Client: The target is a DUF559 domain-containing protein.

Target sequence: MASLDRFRRNASRRLRSDSTDWERKLWAHLWRIPLKHGHFRRQAPIGKYIVDFACHTLKLVIEIDGAQHNQDANLQRDAERDRWLSSQGYRVVRFTNDDVKHQINAVLDTIYAVVEERRLFKGDR

Starting minibinder sequence: SKAERLIKKLERILAKGKANGGKEEGYDEAVDAFQEFKNESPDPKEKKEVSRAMSALILAVESQ

Consultant: Every structure and binding outcome here is a computer prediction rather than a measurement.

Client: Should the mutant with binder Glu62 to Gln bind worse than the starting design?

Consultant: Yes, it is predicted to bind worse. Glu62, on the binder's third helix, rests against target Lys25 and His29 and hydrogen bonds to His29. With Gln, no reliable binding pose emerges. The shape is similar but the charge is gone, which suggests that an acid matters beside this lysine and histidine. The starting design remains the incumbent, our best so far.

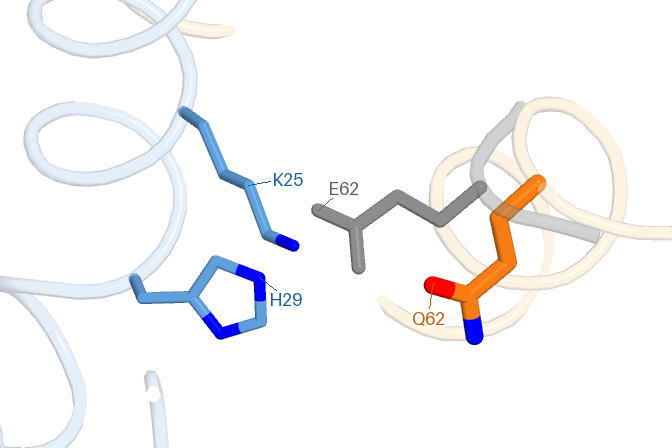
Binder Glu62 to Gln is overlaid on the earlier pose by target Lys25 and His29, with the old side chain gray, the new one orange and target residues blue. Here and below, any dashes link polar atoms that lie close in one sampled model; the text counts only contacts that most of the models share.

Client: Does binder Gln35 to Ser compromise binding relative to the incumbent?

Consultant: Yes, it compromises predicted binding. From the second helix, Gln35 lies against target Trp27 and hydrogen bonds to its backbone. The Ser mutant cannot be placed with confidence, perhaps because so short a side chain struggles to reach that backbone.

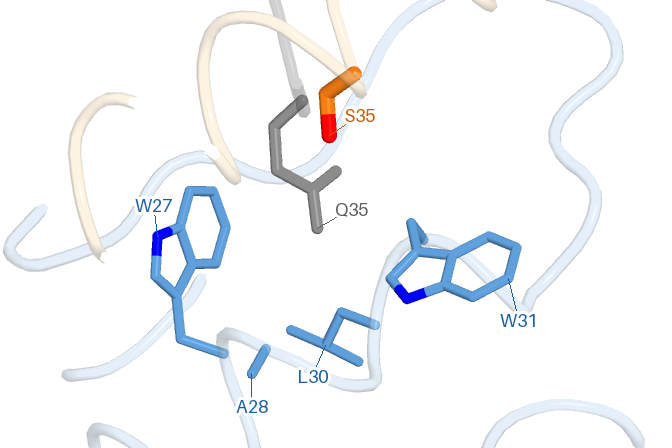
Binder Gln35 to Ser is shown with target Trp27, Ala28, Leu30 and Trp31.

Client: Rate binder Asp32 to Tyr: helps, hurts, or neutral?

Consultant: It hurts, by prediction. Asp32, also on the second helix, hydrogen bonds to target Trp27 and forms a salt bridge with target Arg42. A bulky, neutral Tyr cannot supply that charge pairing, which may be why the mutant has no convincing pose.

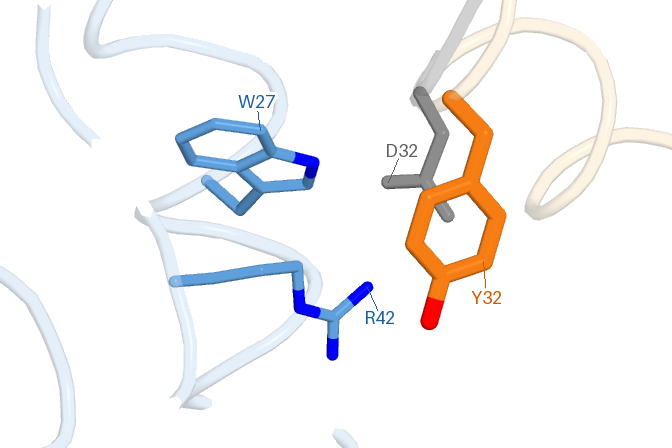
Binder Asp32 to Tyr is overlaid on the earlier pose by target Trp27 and Arg42.

Client: Does binder Phe34 to Arg weaken the interaction with the target?

Consultant: Yes, it weakens the modelled interaction. Phe34 sets its ring against target Trp31 from the second helix, whereas the Arg mutant's placement is uncertain. A flexible, charged chain is probably a poorer partner for the flat face of a tryptophan.

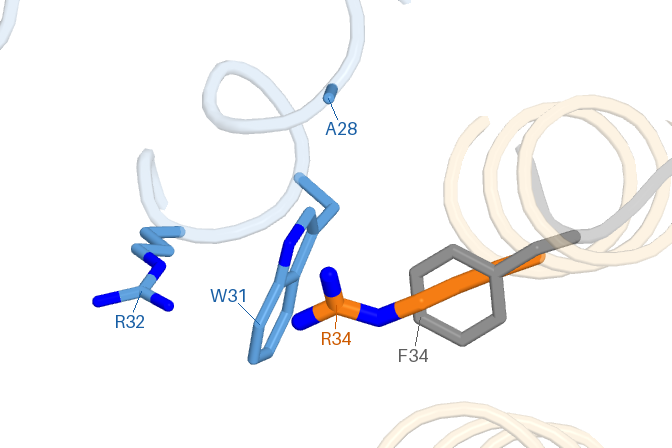
Binder Phe34 to Arg is overlaid on the earlier pose by target Ala28, Trp31 and Arg32.

Client: Should binder Lys38 to Val leave us with worse binding than the incumbent's?

Consultant: Yes, worse binding is expected. Lys38, late in the second helix, also leans on target Trp31, and the Val mutant finds no dependable pose. Valine is short and branches next to the backbone, so it may lack reach or sit poorly in the helix.

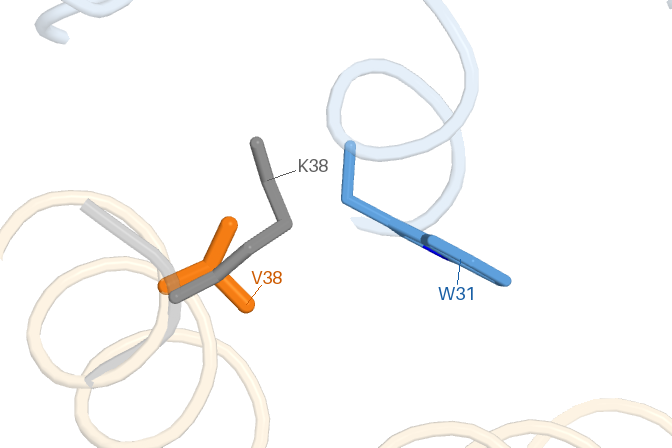
Binder Lys38 to Val is overlaid on the earlier pose by target Trp31.

Client: Does binder Phe34 to Leu compromise binding?

Consultant: Yes, it is predicted to. The contact between Phe34 and target Trp31 gives way to an uncertain placement of the whole binder. Since Leu is hydrophobic too, I infer that this position needs the flat ring more than a greasy surface.

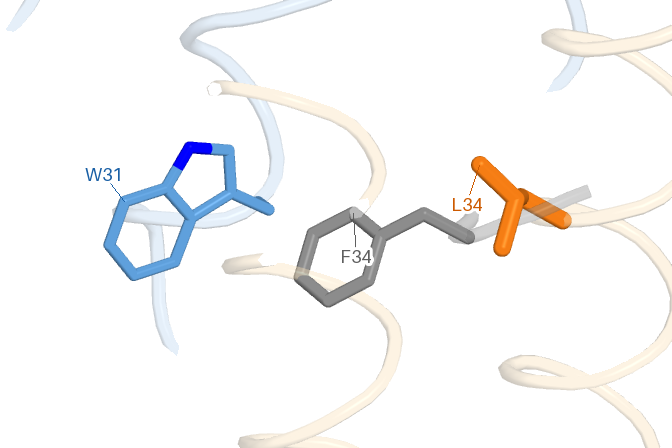
Binder Phe34 to Leu is shown with target Trp31.

Client: How does binder Gln35 to His rate: helpful, harmful, or neutral?

Consultant: Helpful, with a large predicted gain. His35 keeps both the hydrogen bond to the backbone of target Trp27 and the packing against that residue, and it now touches target Leu30 and Trp31 as well. Its ring seems to suit this spot by combining a hydrogen-bonding nitrogen with a flat surface for hydrophobic neighbours. This mutant becomes the incumbent.

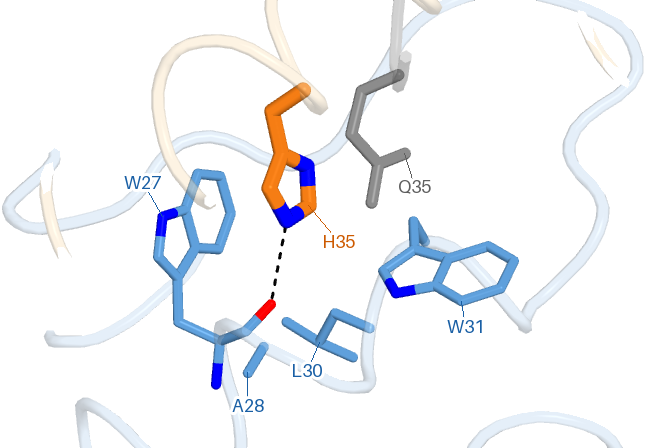
Binder Gln35 to His is shown with target Trp27, Ala28, Leu30 and Trp31.

Client: Does binder His35 to Thr weaken the interaction?

Consultant: Yes, the computed interaction is far weaker. His35 bonds to the target backbone while nestling among target Trp27, Leu30 and Trp31, but Thr gives no trustworthy pose. Its hydroxyl can form hydrogen bonds, yet probably sits too near the binder's helix to make this one.

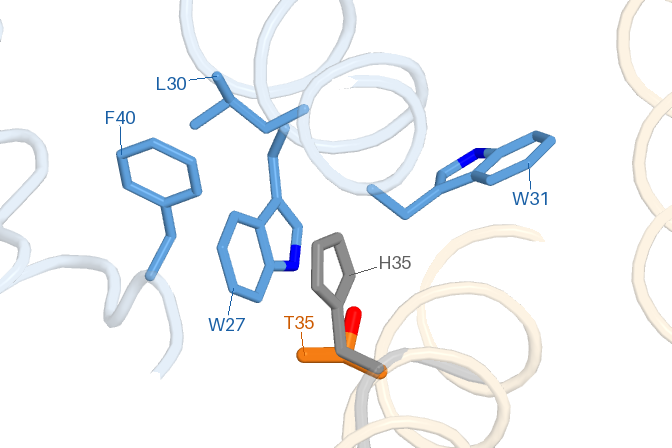
Binder His35 to Thr is overlaid on the earlier pose by target Trp27, Leu30, Trp31 and Phe40.

Client: With binder His35 in place, should the Phe34 to Arg mutant bind worse than the incumbent?

Consultant: Yes, it is predicted to bind far worse. The ring that meets target Trp31 is removed, and the binder again has no clear placement. The extra packing from His35 apparently cannot make up for Arg next door.

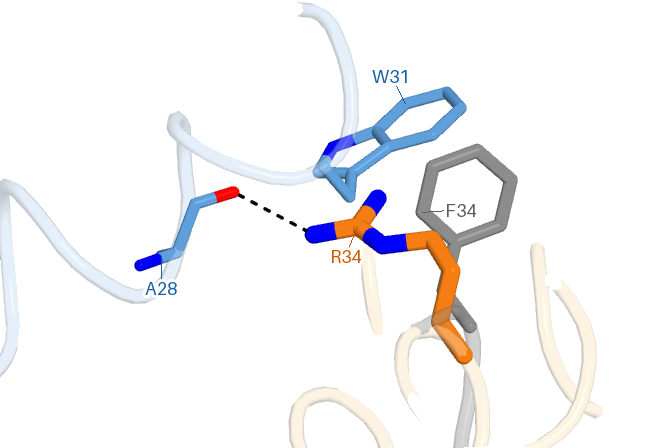
Binder Phe34 to Arg is shown with target Ala28 and Trp31.

Client: Does binder Asn39 to Arg compromise binding relative to the incumbent?

Consultant: Yes, predicted binding suffers badly. Asn39, near the end of the second helix, touches His39 in a target loop. Arg keeps that contact and adds a hydrogen bond to the backbone of target Phe40, but it brings a positive charge close to target Arg41, and the binder shifts. Repulsion and the altered fit likely outweigh the new bond.

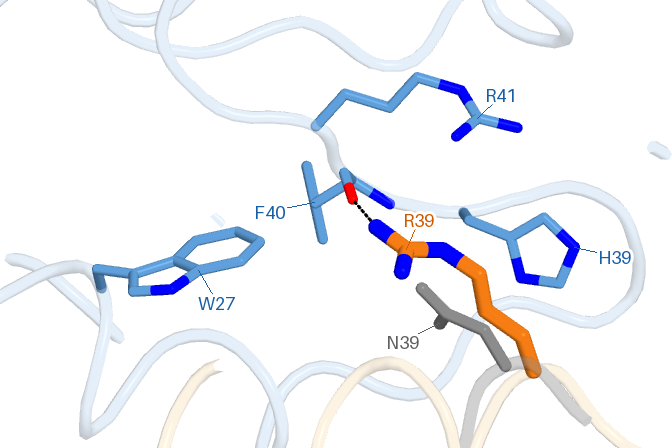
Binder Asn39 to Arg is shown with target Trp27, His39, Phe40 and Arg41.

Client: Rate binder Phe34 to His: helps, hurts, or neutral?

Consultant: It helps predicted binding. His34 lies against target Trp31 just as Phe does, which, alongside the Leu and Arg results, points to a preference for an aromatic ring. The contacts do not explain why the smaller, more polar ring does better. The incumbent now carries both His34 and His35.

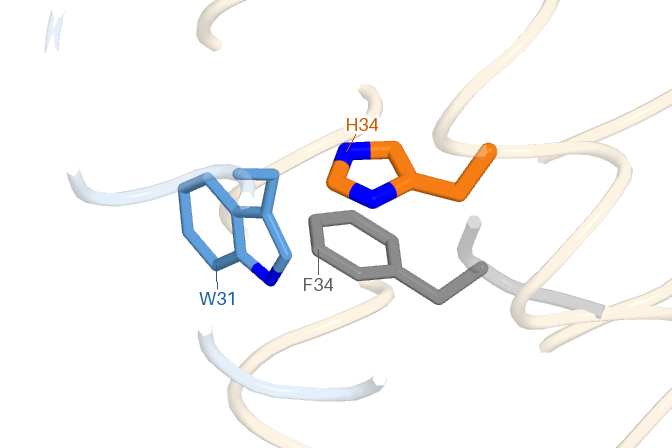
Binder Phe34 to His is shown with target Trp31.

Client: Does binder Lys9 to Arg weaken the interaction?

Consultant: No, the modelled interaction is essentially unaffected. This position is on the first helix, where neither side chain makes lasting contact with the target, and the substitution preserves the positive charge. The incumbent keeps Lys9.

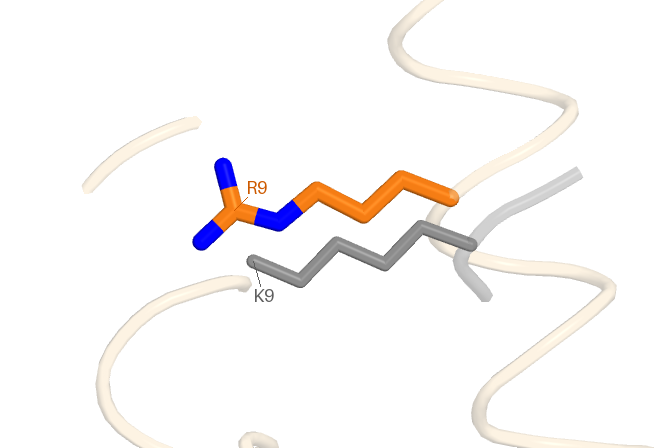
Binder Lys9 to Arg is shown, with no target residue near enough to draw.

Client: Would you expect the mutant with binder His35 to Ile to bind worse than the incumbent?

Consultant: Yes, I expect far worse binding. Ile is hydrophobic, like the target Trp27, Leu30 and Trp31 that His35 touches, yet it yields no reliable pose. Its side chain is not flat and cannot hydrogen bond to the target backbone, and either shortcoming could matter.

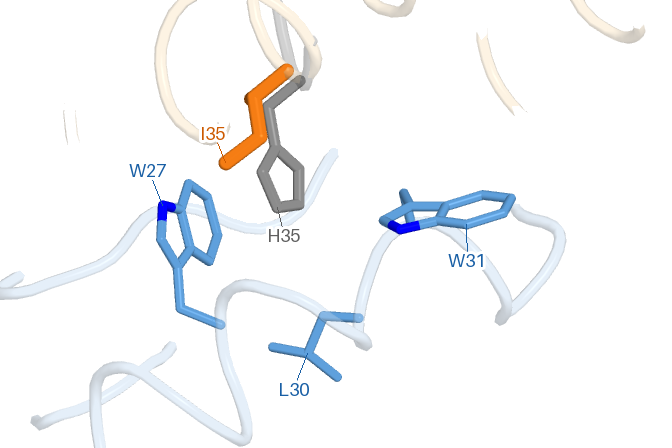
Binder His35 to Ile is overlaid on the earlier pose by target Trp27, Leu30 and Trp31.

Client: Is binding compromised by binder Glu62 to Asp?

Consultant: Yes, according to the prediction. Asp retains the charge and the hydrogen bond to target His29, but loses Glu's packing against target Lys25 and His29. Elsewhere, binder Asp28 gains packing against target Arg24, without making up the difference. Together with the Gln result, this suggests that both length and charge count at position 62.

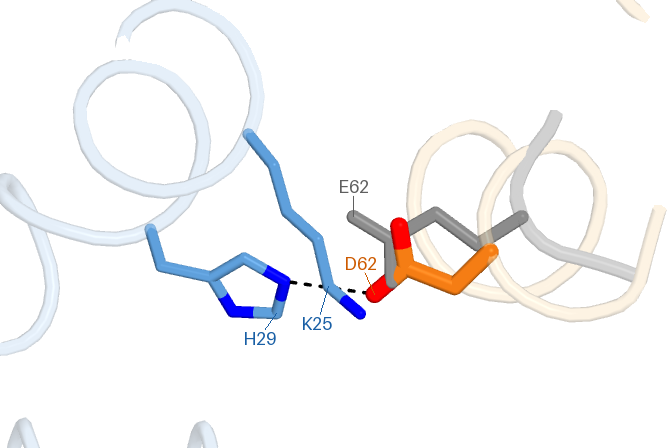
Binder Glu62 to Asp is shown with target Lys25 and His29.

Client: Does binder Lys38 to Gln help, hurt, or come out neutral?

Consultant: It is predicted to be neutral. Lys38 touches target Trp31 while Gln has no persistent target contact, so that packing looks dispensable in this incumbent. Lys and Gln both suit helices better than Val, which could explain the loss with Val, although that comparison involves the starting design. Lys38 stays.

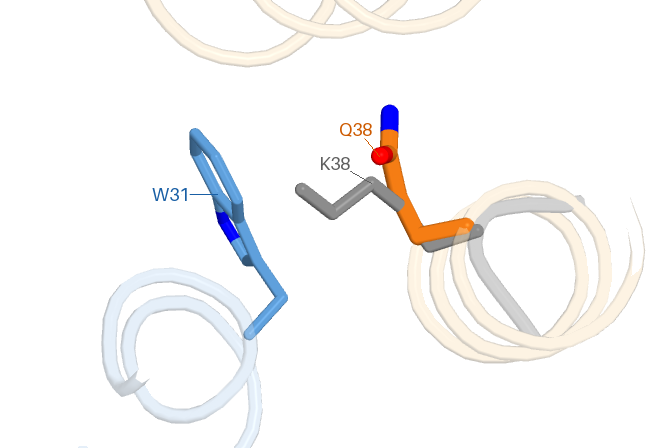
Binder Lys38 to Gln is shown with target Trp31.

Client: Does taking binder His35 to Gln, its starting residue, weaken the interaction?

Consultant: Yes, it greatly weakens the predicted interaction. The binder moves, and Gln35 holds none of the contacts that His makes with target Trp27, Leu30 and Trp31. Even the backbone hydrogen bond that Gln forms in the starting design is missing. Binder His34 is still present, so its benefit may depend on having His35 beside it.

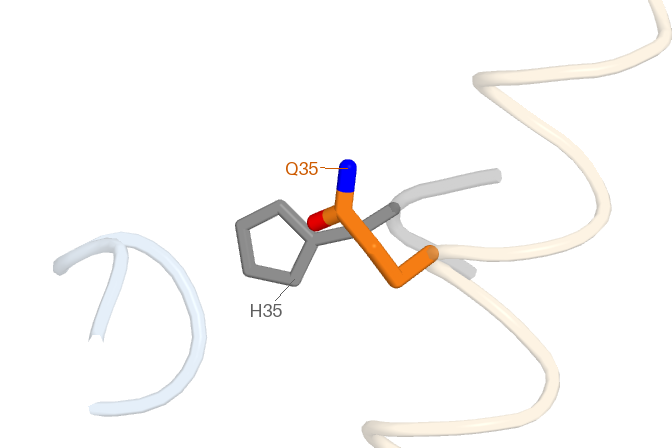
Binder His35 to Gln is shown with the old binder overlaid on the new pose and no target residue near enough to draw.

Client: Should binder His35 to Val bind worse than the incumbent?

Consultant: Yes, far worse in the prediction. Where His35 packs among target Trp27, Leu30 and Trp31, Val leaves the binder's position unresolved. It is shaped much like Thr and is nonpolar like Ile, so it probably lacks both the reach and the hydrogen bonding needed here.

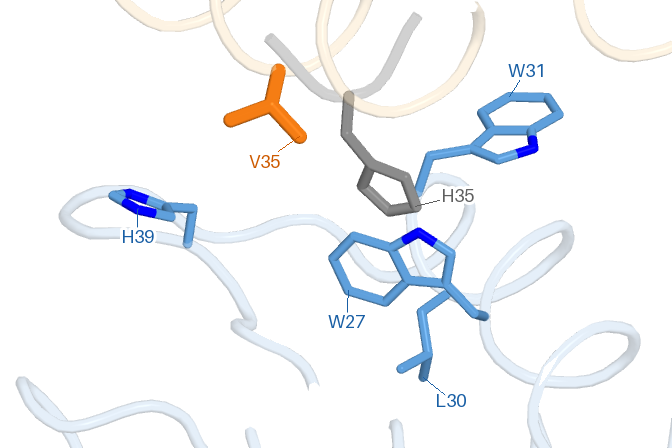
Binder His35 to Val is shown with target Trp27, Leu30, Trp31 and His39.

Client: Does binder Asn39 to Glu compromise binding?

Consultant: No, it matches the incumbent's predicted binding. Glu preserves the contact with target His39 and adds a salt bridge to target Arg41. An acid seems to suit this neighbourhood better than Arg does, but the bridge brings no clear gain, perhaps because pairing charges means stripping water from them. Asn39 stays.

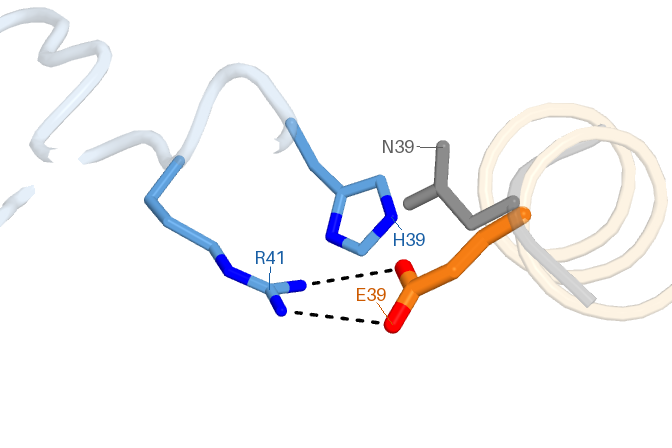
Binder Asn39 to Glu is shown with target His39 and Arg41.

Client: Rate binder Glu62 to Leu: helps, hurts, or neutral?

Consultant: It hurts, with a large predicted loss. Glu62 both packs against target Lys25 and His29 and hydrogen bonds to the latter, while the Leu mutant has no credible pose. Leu offers bulk without charge or a hydrogen-bonding group, so hydrophobic surface alone appears insufficient here.

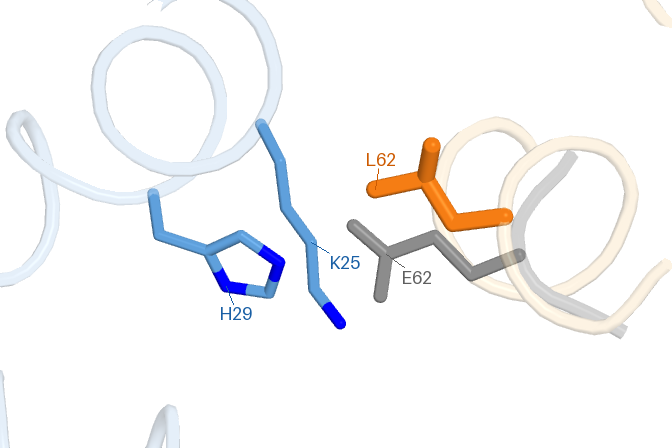
Binder Glu62 to Leu is overlaid on the earlier pose by target Lys25 and His29.

Client: Which design comes out best overall?

Consultant: The one carrying binder Phe34 to His and Gln35 to His. It is predicted to bind far better than the starting design, and its interface is modelled with confidence.

Final sequence: SKAERLIKKLERILAKGKANGGKEEGYDEAVDAHHEFKNESPDPKEKKEVSRAMSALILAVESQ

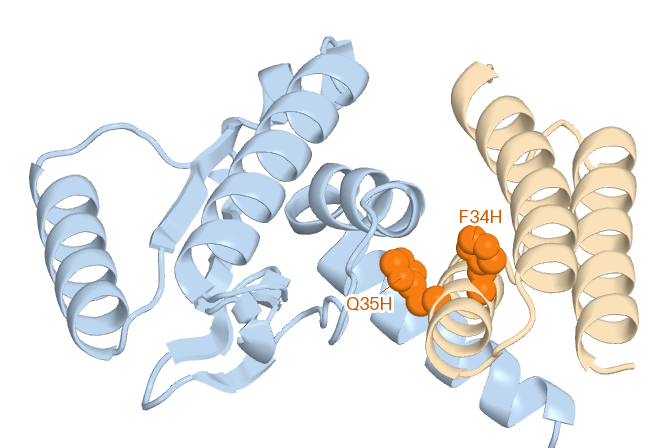
The whole final complex is shown with the target pale blue, the binder pale orange, and the side chains from Phe34 to His and Gln35 to His as orange spheres.

Client: What does this target want from a binder?

Consultant: The predictions favor a binder whose second and third helices cover the target's helical stretch from Arg24 to Arg32, especially its Trp27 and Trp31. At binder position 35 they favor His, which bonds to the backbone of target Trp27 while packing against target Trp27, Leu30 and Trp31. Gln, Thr, Ile and Val all fall far short, and Ser trails Gln. At binder position 34 they favor an aromatic ring against target Trp31, with His ahead of Phe when binder His35 is present, and they disfavor Leu and Arg.

Around that centre, they favor acids facing the target's basic residues. Binder Asp32 pairs with target Arg42 and does better than Tyr. Binder Glu62 appears to need both its charge and its length beside target Lys25 and His29, so Gln, Asp and Leu are best avoided there.

The final model also has binder Asp28 forming a salt bridge with target Arg24, binder Ser55 hydrogen bonding to target Arg32, and binder Val31, Ser51 and Ile58 adding packing, though no mutant probes those positions.

There is more latitude at the margins, where the binder tolerates Arg at position 9, Gln at 38 and Glu at 39. Even there, the predictions favor keeping Val out of binder position 38 and avoiding a positive side chain such as Arg at binder position 39, next to target Arg41.